The target was the DNA-binding domain of an actinomycete 6-O-methylguanine DNA methyltransferase. Its site combined helical surface, bearing tryptophans, arginines and alanines, with neighbouring proline-containing loops.

The target sequence was: MGDHRRVRDVAEDYVEAVLDLVAQIPPGRASTYGVIAEAARERTGRGSARTVGRVMALYGSDVPWWRVVTASGAAAERVAGRALEALRAEGVPLTAHDPPRVDLREAGWEPGEETEPAQM

The binder, a nanobody, began as: EVQLVESGGGLVQPGRSLTLSCAASGFSISKASPGWYRQAPGKQRELVAAIGGGVIGYADSVKGRFTISRDNAKNSIYLQMNSLRPEDTALYYCAAIHWRSFEVDVYWGQGTQVTVSS

Structure prediction before any mutation:
């Protein structure tokens, strides 16, 4: 019988890292699964865009999940309409694609930007 | 019924200060991302300041001059606007992004006019 504490601790550590990083994304900005994965890897030694996506799907409802998009700026398909509504409300620049995508050149955010505090 | 009601707009001279207030009802702002947005004639609506996820975002043009704050007990948010300039003239909206699970609702107030003019 496996040690439930060990499995839970590993999963909780990574989940907490991902959710904490997502919670730091400022209003009006967006980040990507890949950027969050890189930052989580720096903290925990592991991470990929796929596993960030899994964490978001299972545990992301209490963080500003609409601010995390793909590398091309696309919102997650399951929630795209709701995500775009929130992104528009925050004034996030969107492209002319159908459906629209976040313009990451204008609105992209990375955790390392804290050397540029409160940049909106 | 959800409502956001702005107040505090008016005509002021450049360099003066103004405080906007927004009272929310029908949902809790402590569980939302509330903020202030503005739209000048002929321009698109833009973010001025918002609170979300434990961080505050300001537009670059207002940083250092405007301060957003929240009073959860009064279910209200405020915008302290100091050192006002003519380019701050706009209709100012209170808005909130309220979410639960993966559902999102965006609520808008009717707006309060701020005019900065000699």
């Amino acid at each position: 019988m496996g040690d439930h504490r060990r499995v839970r601790d590993v999963a909780e550590d990574y989940v907490e890292a991902v959710l904490d990083l997502v919670a730091q994304i400022p209003p009006g900005r967006a980040s990507t699964y890949g950027v969050i994965a890189e930052a989580a890897r720096e903290r925990t030694g592991r991470g990929s865009a796929r596993t960030v996506g899994r964490v978001m799907a299972l545990y992301g409802s209490d963080v500003p999940w609409w601010r995390v998009v793909t590398a091309s700026g696309a919102a997650a398909e399951r929630v795209a309409g709701r995500a775009l509504e929130a992104l528009r409300a925050e004034g996030v620049p969107l492209t002319a694609h159908d459906p629209p995508r976040v313009d990451l050149r204008e609105a992209g955010w990375e955790p390392g930007e804290e050397t540029e505090p409160a940049q909106m | 019924e959800v409502q956001l009601v702005e107040s505090g707009g008016g005509l002021v001279q450049p360099g003066r200060s103004l405080t906007l207030s927004c009272a929310a009802s029908g949902f809790s702002i402590s569980k939302a991302s509330p903020g202030w947005y503005r739209q000048a004639p002929g321009k698109q609506r833009e973010l001025v300041a918002a609170i979300g996820g434990g961080v505050i975002g300001y537009a670059d043009s207002v940083k250092g001059r405007f301060t957003i704050s929240r009073d959860n007990a009064k279910n209200s948010i405020y915008l302290q606007m100091n050192s006002l300039r003519p380019e701050d003239t706009a209709l100012y909206y209170c808005a909130a992004i309220h979410w639960r699970s993966f559902e999102v609702d965006v609520y808008w107030g009717q707006g309060t006019q701020v005019t900065v003019s000699s």

Structures and outcomes alike were computed, not measured, with each effect inferred by comparing predicted interfaces. Numbering ran sequentially along each chain, without an antibody scheme.

At the outset, the nanobody's CDR3 laid Ile97, Trp99, Phe102 and Val104 around target Trp65 and Trp66, while its Glu103 formed a salt bridge with target Arg82. CDR2 rested against target Gln24, Pro26 and Pro27. Each mutant was made from the incumbent, the best nanobody up to that point.

With p.Gly57Val in CDR2, predicted affinity was lower. The glycine had only grazed target Pro27, whereas valine packed against it. Elsewhere, contacts appeared with target Thr115 and Met56, and binder Ile97 lost target Ala89. The branched side chain may have shifted the fit, but the contacts gave no clear explanation.

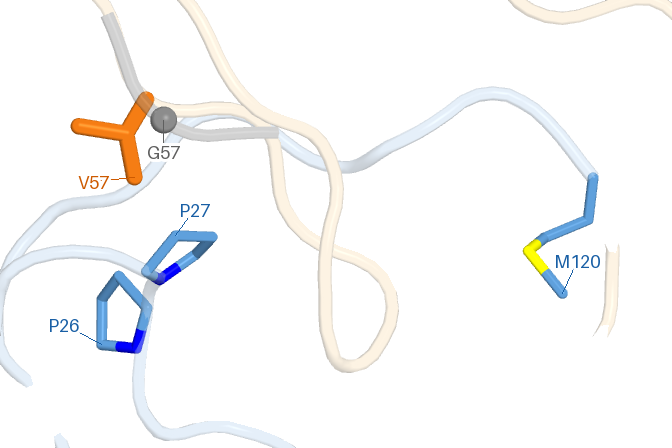
The p.Gly57Val site, with the old residue in gray, the new in orange, and target Pro26, Pro27 and Met120 in blue. Dashes in these pictures mark polar contacts in a single prediction; only those that persist from model to model count as bonds in the text.

The combination of p.Ile51Val, p.Gly53Pro, p.Ile97Tyr and p.Glu103Gly ranked far lower and could not be placed reliably. Glycine removed the carboxylate that had paired with target Arg82, and tyrosine may have been too large for the space between target Trp66 and the helix bearing Ala86. No single mutation could be blamed.

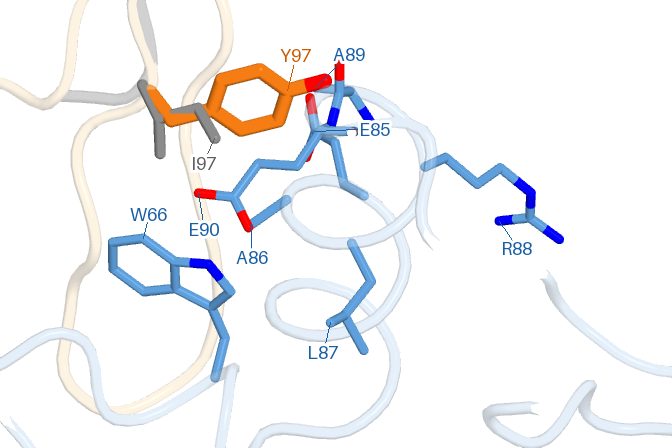
The p.Ile97Tyr mutation, overlaid on the earlier pose, near target Trp66, Ala86, Ala89 and Glu90.

Together, p.Ser33Phe, p.Ala50Pro, p.Ile97Thr and p.Val104Leu were computed to be strongly unfavorable, leaving the binding mode uncertain. Binder Ala50 had touched target Pro27, and the two CDR3 residues had covered the target's tryptophans. Proline could have distorted a strand, and threonine made a nonpolar contact more polar, but these effects were not separated.

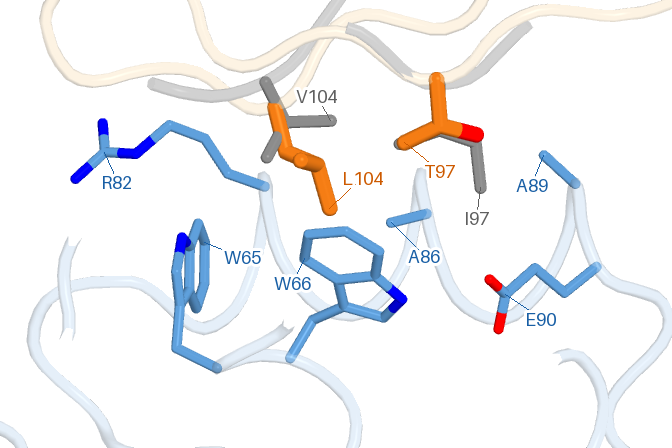
The p.Val104Leu and p.Ile97Thr mutations on the earlier pose, with target Trp65, Trp66 and Arg82.

The p.Gly53Trp mutant ranked about level with the incumbent and was not kept. Where glycine had brushed target Ala23, tryptophan packed against Ala23, Asp62, Val63, Pro64 and Trp66 and hydrogen-bonded to the Asp62 backbone. Binder Trp99 meanwhile lost its packing on target Val63, so the two indoles may have competed for one surface.

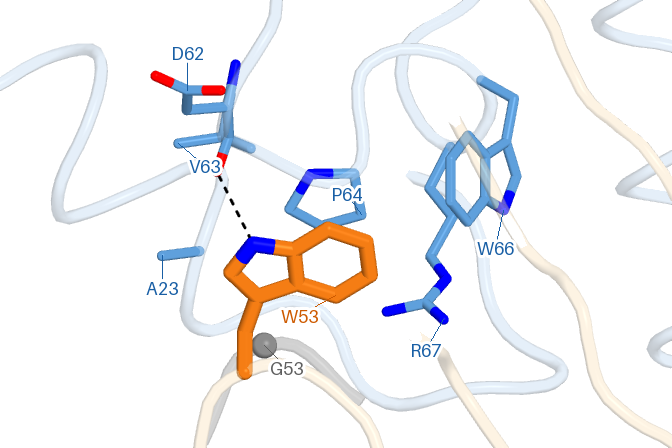
The p.Gly53Trp mutation among target Ala23, Asp62, Val63, Pro64 and Trp66.

For p.Ala50Met, p.Gly53Met, p.Phe102Trp and p.Val104Trp combined, predicted affinity was much lower, and no trustworthy complex emerged. Every mutation added bulk. Binder Phe102 and Val104 had both packed against target Trp65, so crowding there was plausible, although the methionines could also have contributed.

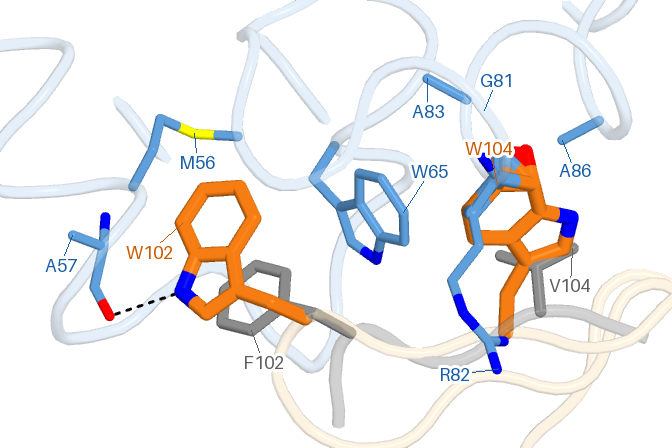
The p.Phe102Trp and p.Val104Trp mutations beside target Met56, Ala57, Trp65 and Arg82.

Introducing p.Val55Tyr left predicted affinity essentially unchanged, and the incumbent stayed. The ring kept target Gln24, gave up Pro26 and reached Ala23, Thr115 and Pro117. That looked like an even exchange at a position with room to spare.

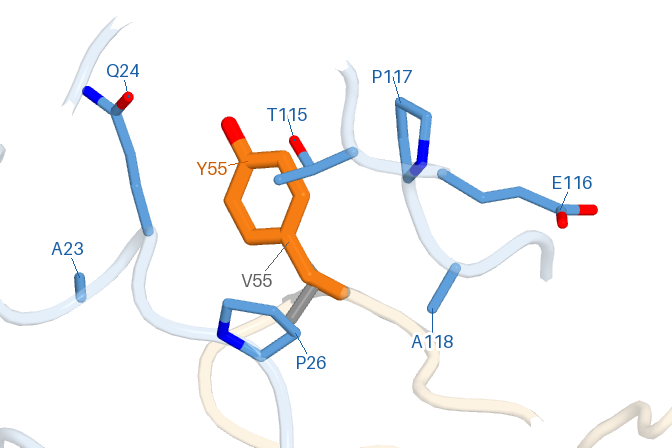
The p.Val55Tyr mutation with target Ala23, Gln24, Pro26, Thr115 and Pro117.

In CDR3, p.Val104Arg ranked far lower. Valine had packed against target Trp65 and Arg82, whereas the mutant had no dependable placement. A long cation beside the target's own arginine probably brought repulsion as well as a poor fit.

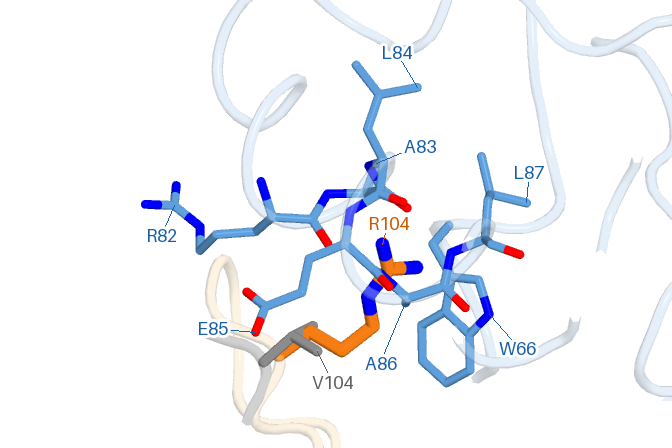
The p.Val104Arg mutation, superimposed on the earlier pose, near target Trp66, Arg82 and Glu85.

The mutation p.Gly57Phe was computed to be unfavorable. Glycine's glancing contact with target Pro27 gave way to a model too uncertain to interpret. Since valine had also lost ground here, the position seemed to need either glycine's small size or its backbone freedom.

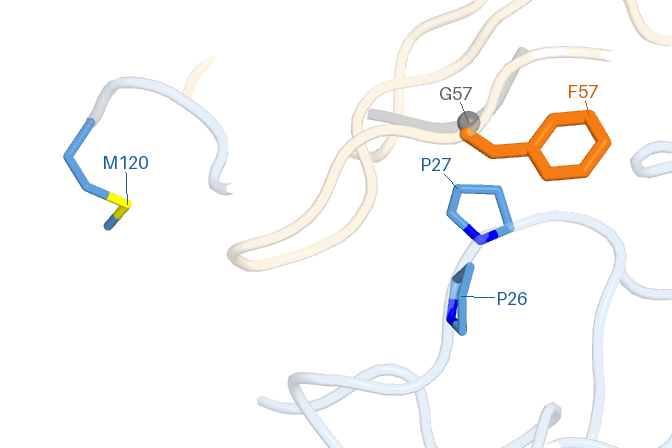
The p.Gly57Phe mutation next to target Pro26, Pro27 and Met120.

With p.Val104Phe, the nanobody ranked lower and its orientation was unresolved. Phenylalanine preserved the nonpolar character of the valine that had met target Trp65 and Arg82. Charge alone therefore could not explain both single mutants at this position, and limited space was the likelier common cause.

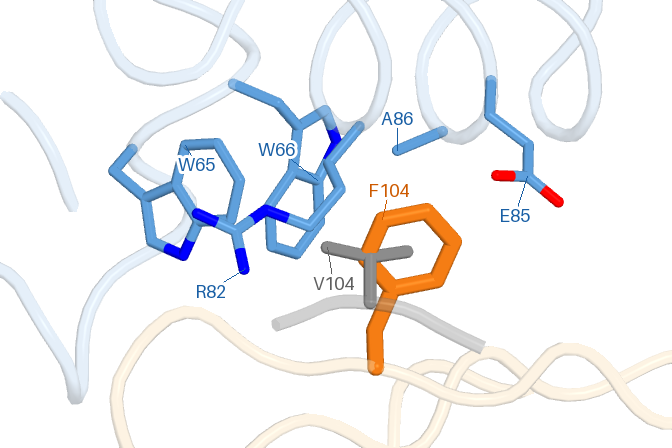
The p.Val104Phe mutation amid target Trp65, Trp66, Arg82 and Ala86.

For p.Val55Ala, predicted affinity was higher, and this mutant became the incumbent. Alanine retained valine's contacts with target Gln24 and Pro26. In addition, binder Gly54 formed a main-chain hydrogen bond with target Ala23, and binder Trp99 reached target Pro64. The smaller side chain perhaps let CDR2 settle closer in this background.

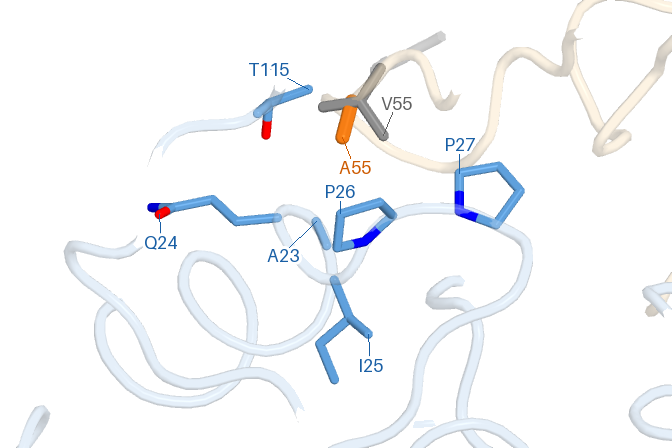
The p.Val55Ala mutation alongside target Ala23, Gln24 and Pro26.

The adjacent mutation p.Gly54Ala was computed to be roughly neutral and was not carried forward. The backbone hydrogen bond to target Ala23 survived, and alanine added packing against the same residue. There was apparently room for a methyl group, but little reward for it.

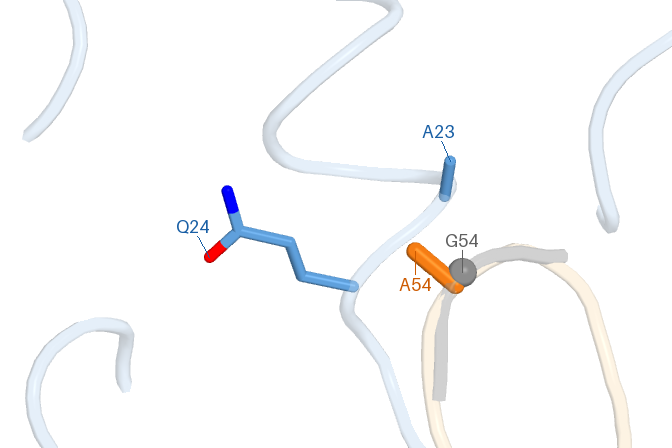
The p.Gly54Ala mutation beside target Ala23 and Gln24.

The p.Gly52Ser mutant ranked higher and took over as incumbent, carrying Ala55 with it. Glycine had only skimmed target Ala23, Ile25, Pro27 and Arg67. Serine packed against Pro27 and hydrogen-bonded to Arg67, whose guanidinium was a natural donor for a hydroxyl oxygen. This seemed to outweigh the loss of the bond between binder Gly54 and target Ala23.

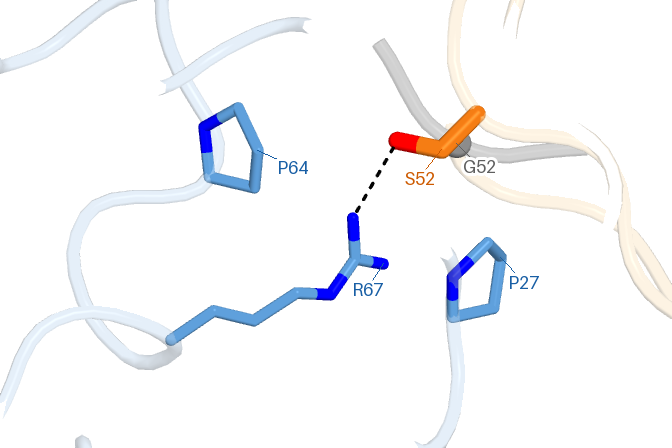
The p.Gly52Ser mutation with target Pro27, Pro64 and Arg67.

Predicted affinity for p.His98Asp was much lower. The histidine had made no persistent contact with the target, and the mutant could not be positioned with confidence, so contacts did not explain the result. An indirect effect on CDR3 was possible, since the residue lay between binder Ile97 and Trp99.

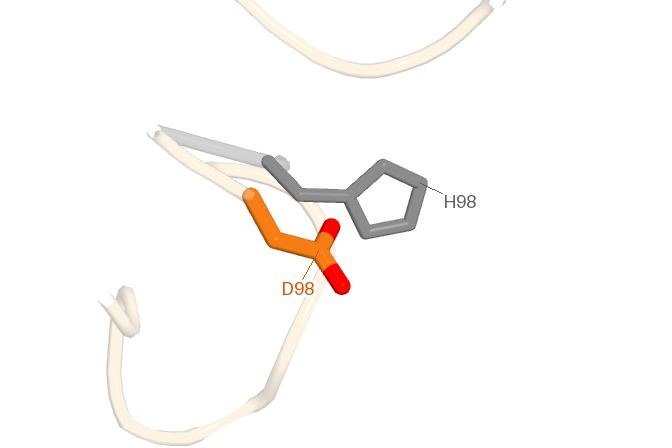
The p.His98Asp mutation, with no target residue near enough to be drawn.

The mutation p.Ser52Glu was computed to be highly unfavorable, and it yielded no reliable complex. A carboxylate could in principle have paired with target Arg67, serine's hydrogen-bond partner. More likely, glutamate was too long for the space beside target Pro27, or too costly to strip of water there.

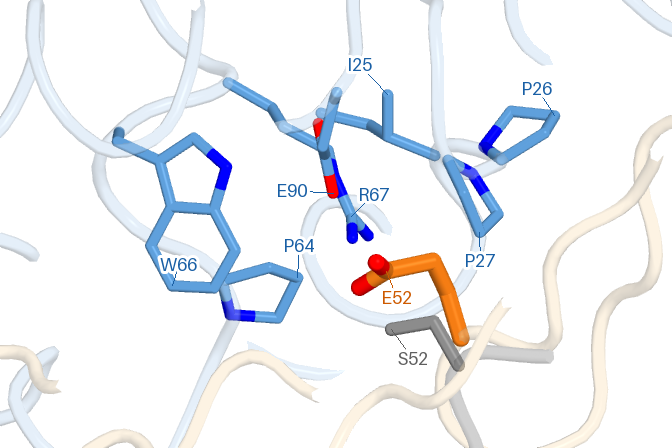
The p.Ser52Glu mutation, set on the earlier pose, among target Pro27, Trp66, Arg67 and Glu90.

A mutant carrying p.Ser33Asp, p.Ile51Pro, p.Tyr58Trp and p.Ile97Leu ranked far lower, with no well-defined binding mode. In the incumbent, Ser33 of CDR1 had hydrogen-bonded to target Arg67, and binder Ile97 had packed against target Trp66 and Glu90. An acid near that glutamate, a proline in a strand or altered side-chain shapes could each have been responsible.

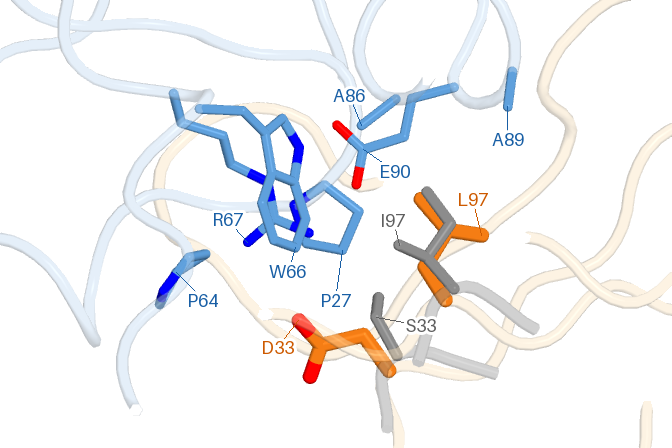
The p.Ile97Leu and p.Ser33Asp mutations on the earlier pose, near target Trp66, Arg67 and Glu90.

Combining p.Ser33Ala, p.Ile51Leu, p.Ser52Tyr and p.Phe102Tyr gave much lower predicted affinity and an uncertain arrangement. Both serines that had bonded to target Arg67 were gone, and the ring against target Trp65 acquired a hydroxyl. Losing the serines was a reasonable suspect, though this mutant did not isolate it.

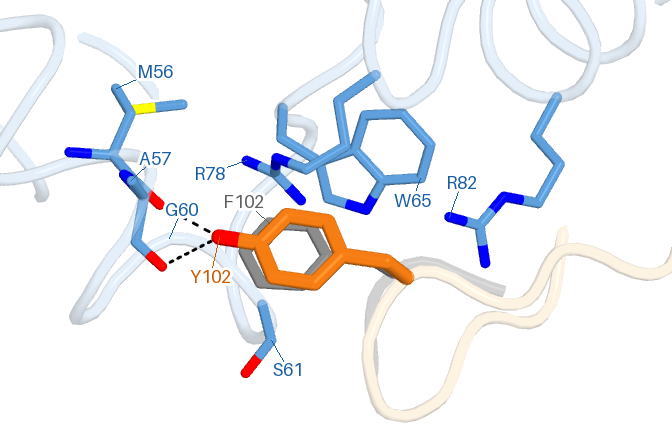
The p.Phe102Tyr mutation by target Ala57, Gly60, Ser61 and Trp65.

On its own, p.Phe102Ala was computed to be strongly unfavorable. Phenylalanine had lain against target Ala57, Gly60, Ser61 and Trp65, with its backbone bonded to Arg82, whereas alanine scarcely reached Trp65, Val79 and Arg82. Neighbouring contacts adjusted, including a new backbone bond from binder Ser101 to target Trp65, but evidently could not replace the ring's broad surface.

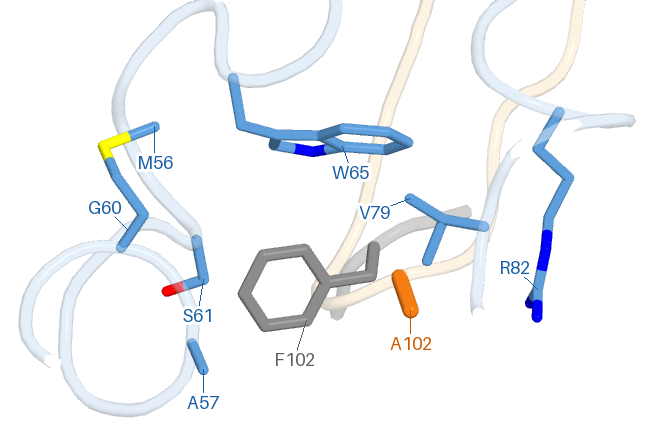
The p.Phe102Ala mutation with target Ala57, Gly60, Ser61, Trp65 and Arg82.

The p.Trp99Leu mutant ranked far lower. Tryptophan had spread across target Asp62, Val63, Pro64 and Trp66 and hydrogen-bonded to the backbone of Ser61 and Val63. Leucine kept only the packing on Val63 and Trp66. Hydrophobicity alone seemed insufficient for a loop whose exposed backbone suited a flat ring with a hydrogen-bond donor.

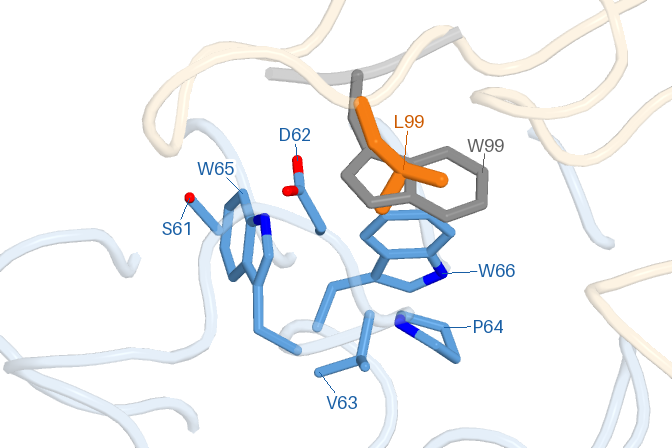
The p.Trp99Leu mutation against the target segment from Ser61 to Trp66.

With p.Ala55Val, p.His98Asp, p.Ser101Gly and p.Asp105Ser together, predicted affinity was higher, and all four passed into the incumbent. The restored valine touched target Gln24 and Pro26, where alanine had by then held only Pro26. Binder Gly101 made a backbone hydrogen bond to target Trp65, whereas serine had merely grazed target Ser61, and binder Trp99 lost its packing on target Pro64.

Binder positions 98 and 105 made no lasting target contact before or after. Yet p.His98Asp, so unfavorable alone, was accommodated here. Perhaps glycine relaxed the loop, or removing Asp105 offset the added charge, but no one mutation could take the credit.

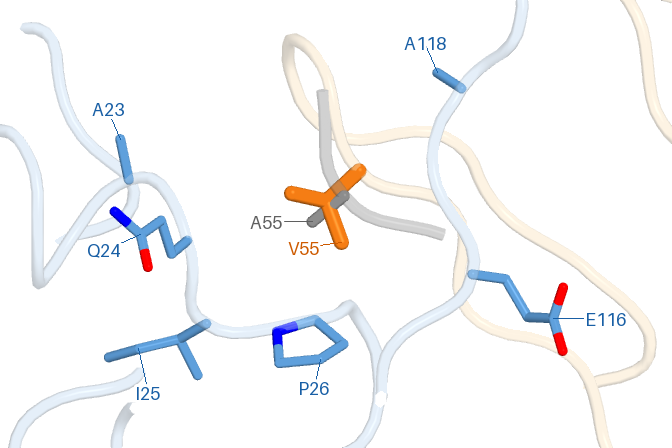
The p.Ala55Val mutation near target Ala23, Gln24, Pro26 and Glu116.

That mutant was the best design overall, ranking far higher than the start with a confidently predicted interface. Position 55 had returned to valine, leaving p.Gly52Ser, p.His98Asp, p.Ser101Gly and p.Asp105Ser as the net mutations.

Its sequence was: EVQLVESGGGLVQPGRSLTLSCAASGFSISKASPGWYRQAPGKQRELVAAISGGVIGYADSVKGRFTISRDNAKNSIYLQMNSLRPEDTALYYCAAIDWRGFEVSVYWGQGTQVTVSS

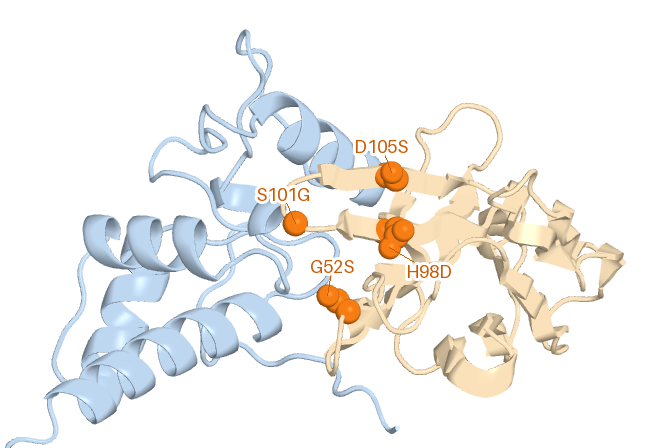
The whole final complex, with the target in pale blue, the binder in pale orange and side chains differing from the start as orange spheres.

Above all, the predictions favored two aromatic residues in CDR3: tryptophan at 99, bonding to the target's loop backbone while covering Trp66, and phenylalanine at 102, against target Gly60, Ser61 and Trp65. Compact, nonpolar Val104 suited the space by target Trp65 and Arg82. The best design also kept Ile97 on target Trp66, Glu103 paired with target Arg82, and Tyr37, Val106 and Trp108 around target Ala89, although none of these was tested alone.

Around target Pro27 and Arg67, the predictions favored small binder residues: serine at 52, sharing the arginine with Ser33, and glycine at 57. Binder positions 53 to 55 were more permissive, though extra bulk brought no computed gain, and Ile56 lay along the target's tail from Glu116 to Ala118. The changes to avoid were shrinking either aromatic anchor, enlarging 57 or 104, and putting glutamate at 52. Aspartate at 98 was favored only in the combination that included Gly101, Ser105 and Val55, so those residues were best treated as a set.